# Fitting a nanobody to the helical face of an ADF-H domain

A protein surface that mixes oily and polar groups poses two problems at once. A binder has to cover the hydrophobic side chains closely enough to displace water, and it has to offer new partners to the charged and hydrogen-bonding groups that it buries along with them. The site on this target, an ADF-H domain-containing protein from Saccharomycetales, was such a surface. It combined a largely hydrophobic helical face, a glutamate near one end of that face, and a neighbouring stretch of strand and loop bearing a tyrosine and serines.

Target sequence: MEALIYHIDTSSYEIKAETDVITSLEDLVDEVPDSSPRFILLSYPITLQDGRKSSPLVLVYFRPQTSTQEGKMLYAGAVELFRNKAGVSKVLDIDEEEELLDIPDLLQH

Starting nanobody sequence: QLQLVESGGGLVQAGGSMRLSCAASRNIGDFIVGWHRQAPGKQRELVAKIFDGSTDYADSVKGRFTISRDNTKNTVYLQMNSLKVEDTAVYYCAAVEFALFVVYWGQGTQVTVSS

Here is the predicted structure of the unmutated complex.
């Protein structure tokens, strides 16, 4: 799997990619902040019901419940722009760090 | 379109006070509005922001600077007290419209604090 975290820079209000490509869900849990939203582009290998392998690109919209109202609104305002620019149709809403470990199950639907 | 026009900058003695104004061409009551500054050779930094009555400040200005909003005048203010030479910078007003995620910047106003 490969994941890249994006944040909104409050000095410029640009959506910026973080430099490290993350290769495990456990590392992804360690890298996300406790109290600020993030956009995460994730390619995760799945096996379809017919046995074929796929690694769909999805947007993980990470929004911890401890985020400020300002942070929640800022990312909510930007999410559609980001999704369209990244060319991603599937979005996973995650509001707790530990739910990131559940992504393989969420992708089976 | 939204236009932001800063005013109130200039030269001031250390320990003095100054008030900056950011006048908007339309209602910005639902926007995040902030003051940013850029000193020579440094990156632009957030100084203060206001959203829905909540304020936040850079550590370097806490207790000295106050951001406020008058929605009847579409204006946001930065009251700067106990000014220091290191507060010398170009100060920019910024407004963030959440719908469509649009950010507007003013042209900036120079603040120079002399010792």
């Amino acid at each position: 799997m490969e994941a890249l975290i994006y944040h909104i820079d409050t000095s410029s209000y640009e959506i910026k990619a973080e430099t490290d490509v993350i290769t495990s869900l456990e590392d992804l849990v360690d890298e996300v902040p406790d109290s600020s939203p993030r956009f995460i582009l994730l390619s995760y290998p799945i096996t379809l019901q017919d046995g074929r392998k796929s690694s769909p690109l999805v947007l993980v919209y990470f929004r911890p419940q401890t985020s400020t109202q300002e942070g929640k609104m800022l990312y909510a305002g930007a999410v559609e722009l980001f999704r369209n620019k990244a060319g991603v149709s599937k979005v996973l809403d995650i509001d707790e760090e530990e739910e990131l470990l559940d992504i393989p199950d969420l992708l089976q639907h | 379109q939204l236009q932001l026009v800063e005013s109130g900058g200039g030269l001031v003695q250390a320990g003095g006070s100054m008030r900056l104004s950011c006048a908007a061409s339309r209602n910005i009551g639902d926007f995040i509005v902030g003051w940013h500054r850029q000193a020579p050779g440094k990156q632009r930094e957030l100084v203060a922001k206001i959203f829905d009555g909540s304020t936040d400040y850079a550590d370097s200005v806490k207790g000295r600077f106050t951001i406020s909003r008058d929605n009847t005048k579409n204006t946001v203010y930065l009251q700067m007290n106990s000014l220091k030479v290191e507060d010398t910078a170009v100060y920019y007003c910024a407004a963030v419209e959440f719908a469509l995620f649009v950010v507007y910047w003013g042209q900036g106003t120079q603040v120079t604090v002399s010792s």

All structures and binding effects described here were inferred by computation, and none was observed in an experiment. Residues are numbered sequentially along each chain, without an antibody numbering scheme.

In the starting model, the binder's I32 in CDR1 and its K49 and F51 in CDR2 gathered around the target's E70. From CDR3, F98 and F101 lay along the helical face, while V96 and V103 met the target's Y13. The binder's framework residues H36 and W105 rested against the target loop at S11 and S12, respectively. A script chose the replacements, and each step was built on the best design so far.

1. The variant with V to A at position 96 and F to M at position 101 was predicted to bind far less tightly than the starting design. Of these CDR3 residues, V96 had rested against the target's Y13, and F101 had covered its I8, L74, G77 and A78. The variant could not be placed reliably on the target, so its contacts were unknown. Alanine removed the valine's branches and methionine exchanged a rigid ring for a flexible chain. Either could have loosened the fit, and neither was kept.

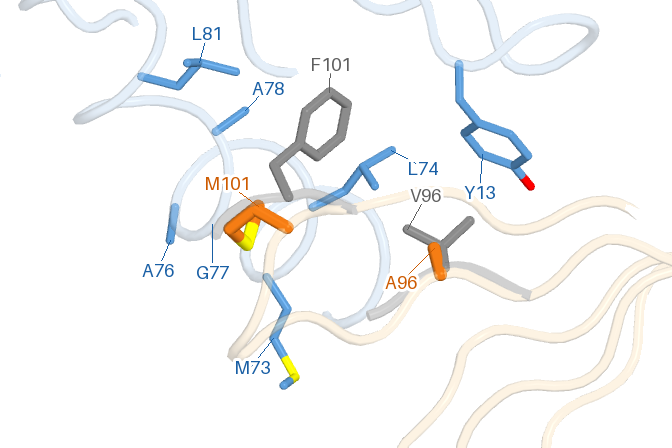
V to A at position 96 and F to M at position 101 are laid onto the earlier design's pose, with old side chains in gray, new ones in orange and target residues, including Y13, L74 and A78, in blue. Throughout, dashed lines are the polar contacts of just the one model drawn; the text follows the consensus of the predictions, so the two can differ.

2. Against the best design so far, F to Y at position 101 likely won on predicted binding. The tyrosine preserved the ring's contacts with the target's I8, L74, G77 and A78, reached L81 as well, and formed a hydrogen bond to the backbone of the target's Y13. Glycine and alanine leave a low spot on a helix where a flat ring can settle. Tyrosine plausibly suited this one because it filled the hollow and brought a hydroxyl to a backbone partner at the edge. The replacement was carried forward.

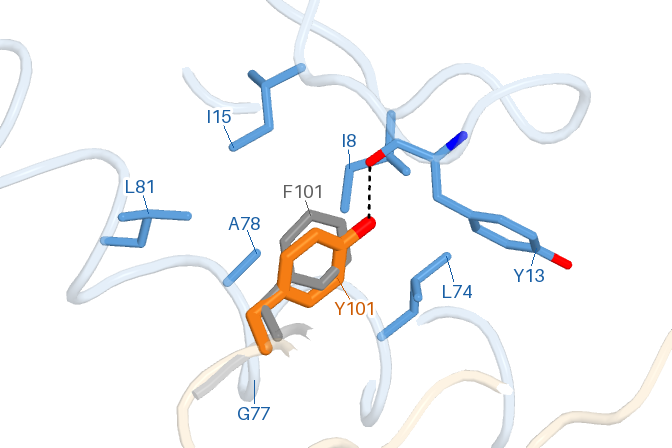
F to Y at position 101 is shown among target residues I8, Y13, L74, G77, A78 and L81.

3. Introducing F to K at position 51 gave much looser computed binding. This CDR2 phenylalanine had lain against the target's E70 and M73, and with lysine there was no dependable bound arrangement. A positive charge near a glutamate might look attractive, but the binder's K49 already formed a salt bridge with E70. A second lysine probably offered too little to repay the loss of a broad ring against methionine. F51 stayed.

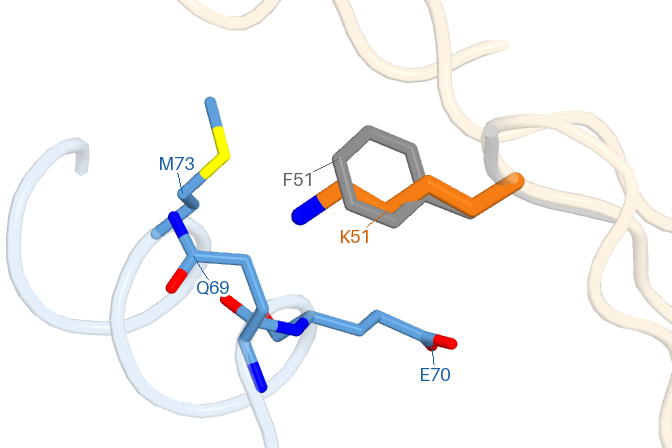
F to K at position 51 is laid onto the earlier design's pose beside target residues Q69, E70 and M73.

4. The variant with V to F at position 96 and F to P at position 98 was modelled as binding far less tightly than the best design so far. F96 still met the target's Y13 and also reached L74, whereas P98 held on to M73 but gave up L74. Elsewhere, the binder's H36 lost the target's S11 and Y13, and its Y101 traded contact with L74 for contact with Y13. This suggested a shifted interface, whether from added bulk at 96, proline's constraint on the CDR3 backbone, or both. The pair was discarded.

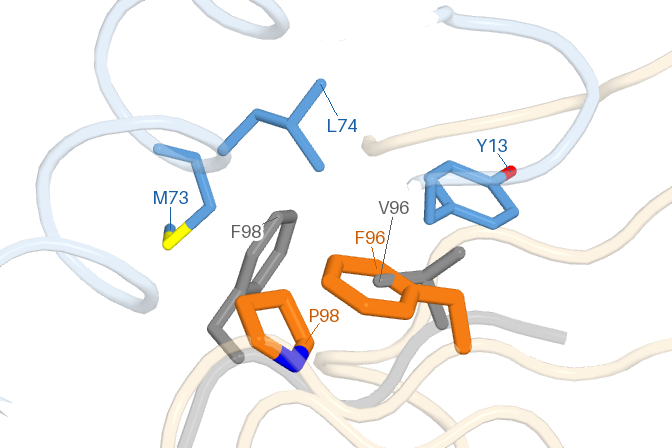
V to F at position 96 and F to P at position 98 appear with target residues Y13, M73 and L74.

5. Against the best design so far, G to A at position 29 likely lost on predicted binding. Neither residue at this CDR1 position made lasting contact with the target, so the contacts did not explain the result. Glycine can adopt backbone angles that are costly for alanine, and the loop may have needed that freedom. The glycine was retained.

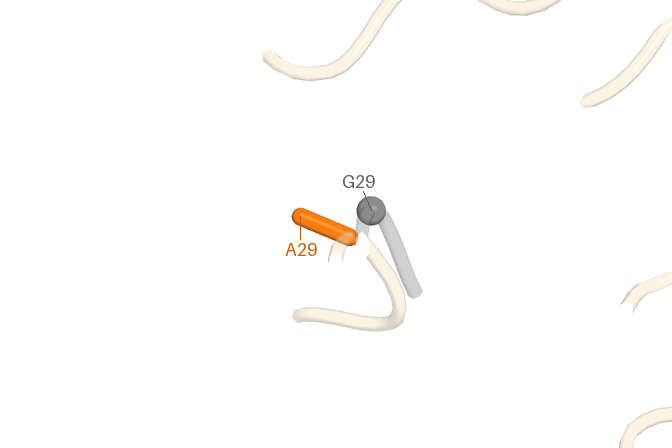
G to A at position 29 is shown with no target residue close enough to be drawn.

6. Introducing I to L at position 32 and Y to L at position 101 led to looser modelled binding. L32 stayed against the target's E70 and added contact with Y13. L101 still touched the target's I8, L74 and A78, and its backbone formed a hydrogen bond with that of G77. However, it no longer lay against G77 or L81, and the hydrogen bond to Y13 was gone. Losing the tyrosine's reach was a plausible cause, although this step could not separate the two replacements. Neither was adopted.

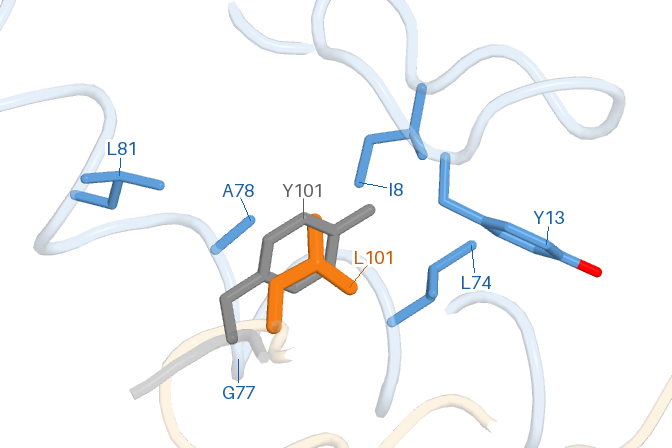
Y to L at position 101 is shown with target residues I8, Y13, L74, G77, A78 and L81.

7. The variant with V to Y at position 96 and F to L at position 98 was predicted to bind far less tightly than the best design so far. Previously, V96 had met the target's Y13, and F98 had covered its M73 and L74. No trustworthy complex emerged after the change. Tyrosine may have crowded a space suited to valine, while leucine may have covered the helix less fully. Both replacements were dropped.

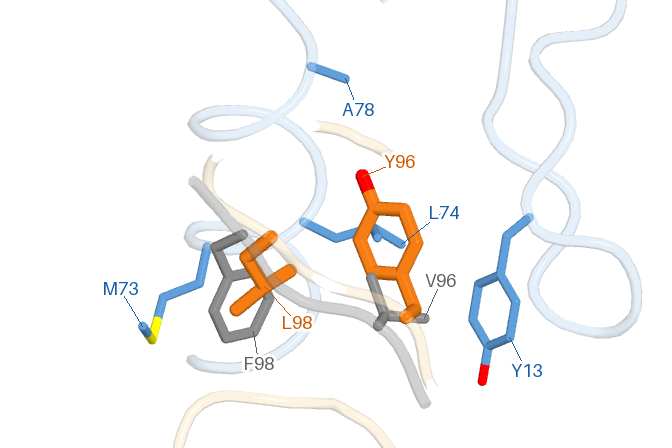
V to Y at position 96 and F to L at position 98 are drawn near target residues Y13, M73, L74 and A78.

8. Against the best design so far, K to N at position 49 likely lost on computed binding, and by a wide margin. The CDR2 lysine had lain against the target's E70 and formed a salt bridge with it, while the asparagine variant had no well-defined position on the target. Asparagine is polar, but it is shorter than lysine and carries no charge. Because this replacement came alone, it suggested that the partly covered glutamate needed a positive partner long enough to reach it. K49 remained.

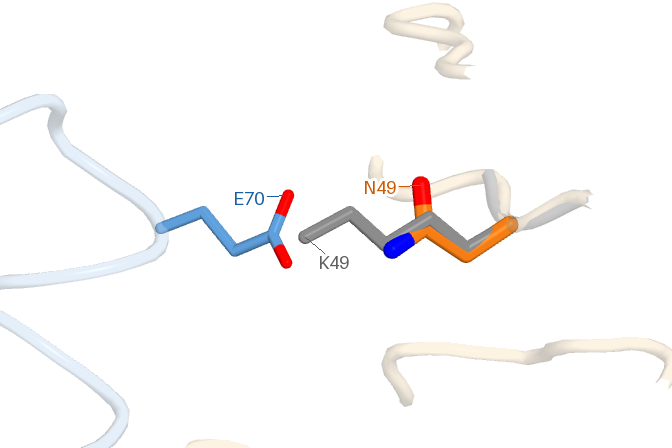
K to N at position 49 is laid onto the earlier design's pose next to the target's E70.

9. Introducing D to E at position 52 left predicted binding about steady. Neither the aspartate nor the glutamate at this CDR2 position touched the target consistently. The replacement preserved the negative charge and lengthened the side chain by a methylene group, a modest change that the position apparently tolerated. With no clear gain, the best design so far kept D52.

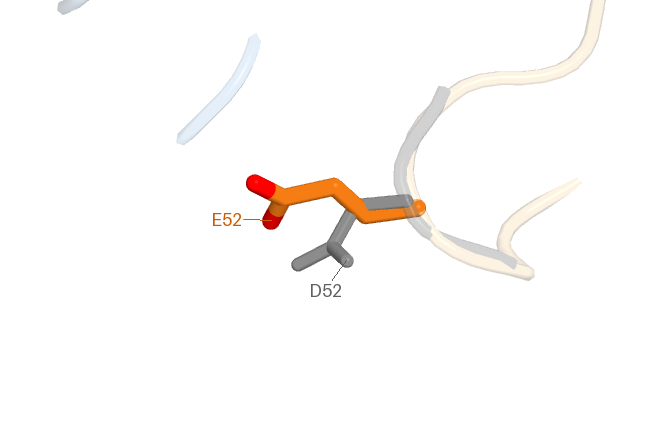
D to E at position 52 is shown without target residues, as none lies close enough to be drawn.

10. The variant with V to M at position 96 and Y to W at position 101 was computed to bind far less tightly than the best design so far. It yielded no reliable bound structure to compare with the earlier contacts of V96 on the target's Y13 and of Y101 over its G77 and A78. Both new side chains were larger, and tryptophan also lacked the tyrosine's hydroxyl. Crowding or a lost hydrogen bond could have been responsible, but neither replacement could be blamed individually. The pair was set aside.

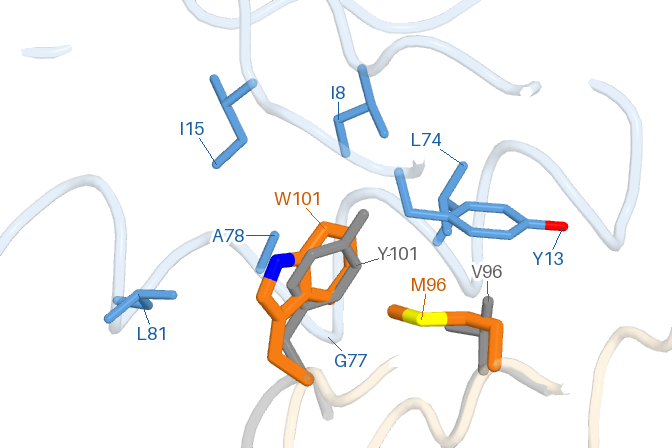
V to M at position 96 and Y to W at position 101 appear among target residues including I8, Y13, L74, G77 and L81.

11. Against the best design so far, I to V at position 28 together with D to E at position 52 likely won on predicted binding. Position 28, in CDR1, had no persistent target contact before or after, and E52 only grazed the target's Q69. Meanwhile, the binder's H36 gained a hydrogen bond to the backbone of the target's S11 and lost contact with Y13. Since E52 alone had made little difference in step 9, the benefit presumably came from V28 or from the combination. A subtle change in how the binder sat was possible, but the contacts did not establish a cause. Both replacements were carried forward.

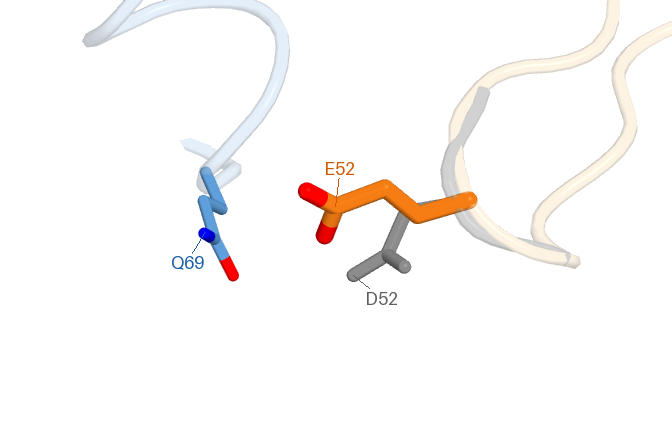
D to E at position 52 is shown beside the target's Q69.

12. Introducing F to L at position 98 gave looser predicted binding. Leucine touched the target's M73 and L74, just as phenylalanine had, so the identity of the partners did not explain the decline. The extent of contact may have mattered, since an aromatic ring offers a broader face and can interact favorably with methionine's sulfur. F98 was kept.

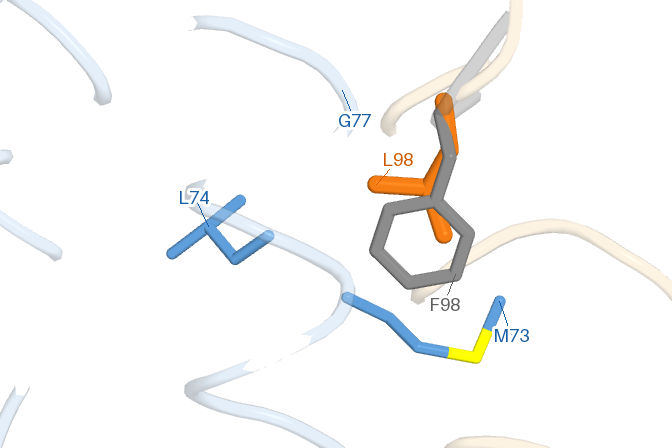
F to L at position 98 is drawn with target residues M73, L74 and G77.

13. The variant with Y to L at position 101 was modelled as binding far less tightly than the best design so far. Leucine retained the target's I8, L74 and A78 but lost G77, L81 and the hydrogen bond to Y13. A new backbone hydrogen bond between the binder's L100 and the target's G77 evidently did not compensate. This step isolated a replacement from step 6, on a slightly different background, and supported the inference that the hollow favored a long, flat side chain with a polar tip. Y101 stayed.

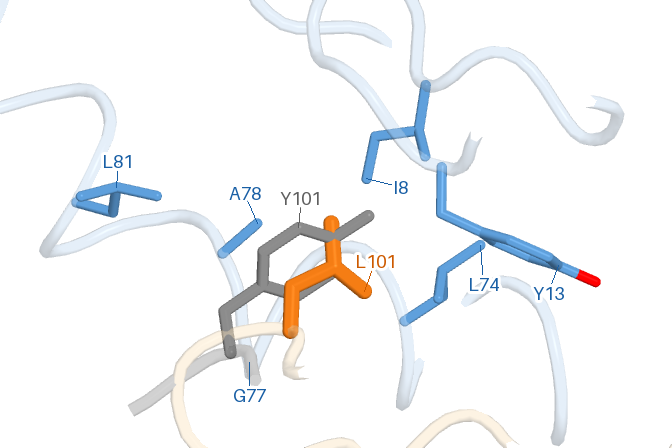
Y to L at position 101 appears among target residues I8, Y13, L74, G77, A78 and L81.

14. Against the best design so far, F to N at position 98 likely lost heavily on computed binding. The phenylalanine had covered the target's M73 and L74, and the asparagine variant could not be positioned with confidence. A small amide is costly to remove from water and finds little compensation on such an oily patch. Taken with step 12, this suggested that both size and hydrophobic character counted here. The replacement was not kept.

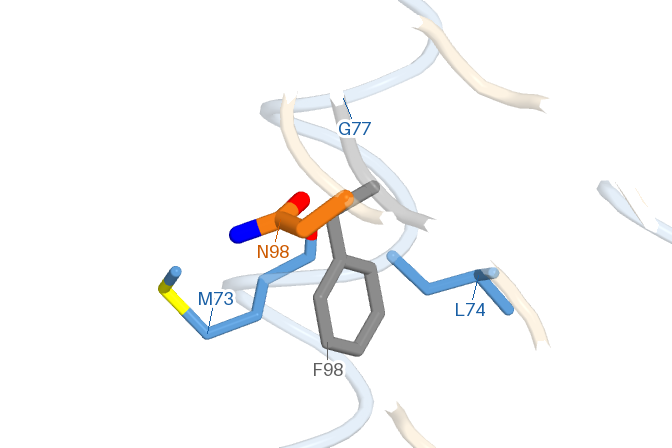
F to N at position 98 is shown near target residues M73, L74 and G77.

15. Introducing F to Y at position 51 gave tighter predicted binding. By this stage F51 lay against the target's Q69 as well as E70 and M73, and tyrosine kept the same partners. No new hydrogen bond appeared, so the contacts left the gain unexplained. One reading was that the ring preserved the packing that lysine could not supply in step 3, while the hydroxyl suited the polar surroundings of Q69 and E70. Y51 was carried forward.

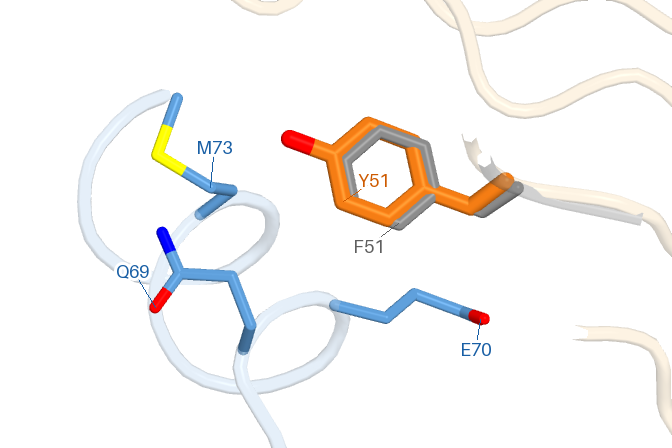
F to Y at position 51 is drawn beside target residues Q69, E70 and M73.

16. The variant with I to K at position 32 and F to A at position 98 was predicted to bind far less tightly than the best design so far. In that design, I32 touched the target's E70 and L74, and F98 covered its M73 and L74. The variant gave no convincing complex. Lysine may have brought a charge too near the hydrophobic patch, despite the nearby glutamate, and alanine removed the ring altogether. Their effects could not be separated, and neither was adopted.

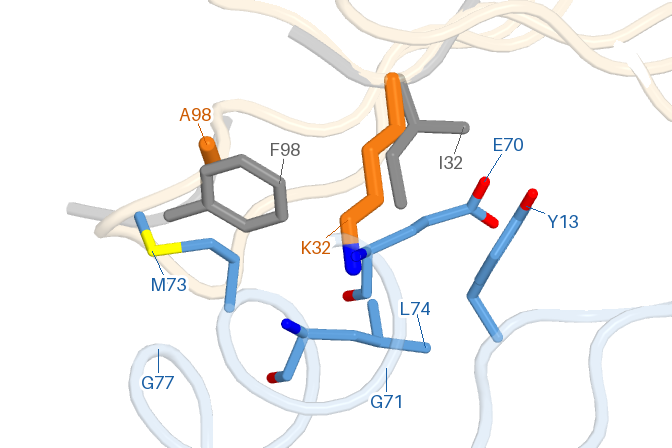
I to K at position 32 and F to A at position 98 are laid onto the earlier design's pose near target residues including Y13, E70, M73 and L74.

The best design overall came from step 15. It carried I to V at position 28, F to Y at position 51, D to E at position 52 and F to Y at position 101. Its predicted binding was far better than that of the starting design, although confidence in the modelled interface was only moderate.

Final nanobody sequence: QLQLVESGGGLVQAGGSMRLSCAASRNVGDFIVGWHRQAPGKQRELVAKIYEGSTDYADSVKGRFTISRDNTKNTVYLQMNSLKVEDTAVYYCAAVEFALYVVYWGQGTQVTVSS

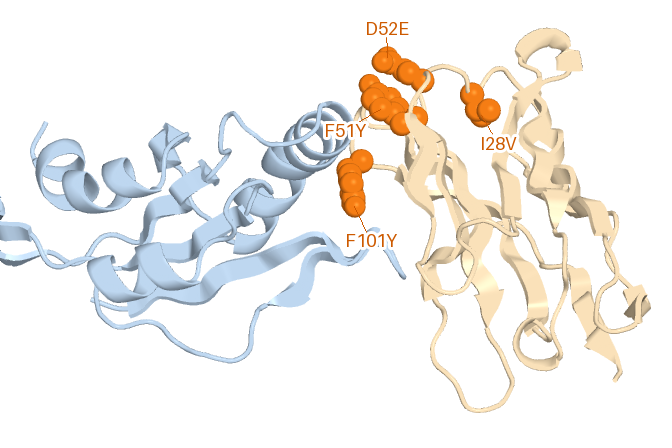
The whole final complex is shown with the target in pale blue, the binder in pale orange and the side chains that differ from the start as orange spheres.

For a binder to this site, the predictions favored aromatic rings along the target's helical face. Tyrosine was preferred at binder position 101, where it covered the hollow at G77 and A78 and hydrogen-bonded to the backbone of Y13. Phenylalanine was preferred at 98, over M73 and L74, and tyrosine at 51, where the face turned polar. The target's E70 was best served by lysine at 49, with isoleucine at 32 alongside. Compact valines at 96 and 103 met the target's Y13, while the binder's H36 and W105 held the serine loop. Positions 32 and 96 were only changed together with others, and 36, 103 and 105 were never varied, so their needs were less certain.

The predictions disfavored giving up the ring at 51, 98 or 101, exchanging the lysine at 49 for a short neutral residue, and putting alanine in place of the glycine at 29. Every pair that altered V96 also fared badly. At the main contacts, they favored keeping the existing shape and adding a hydroxyl where a ring met the polar edge of the site.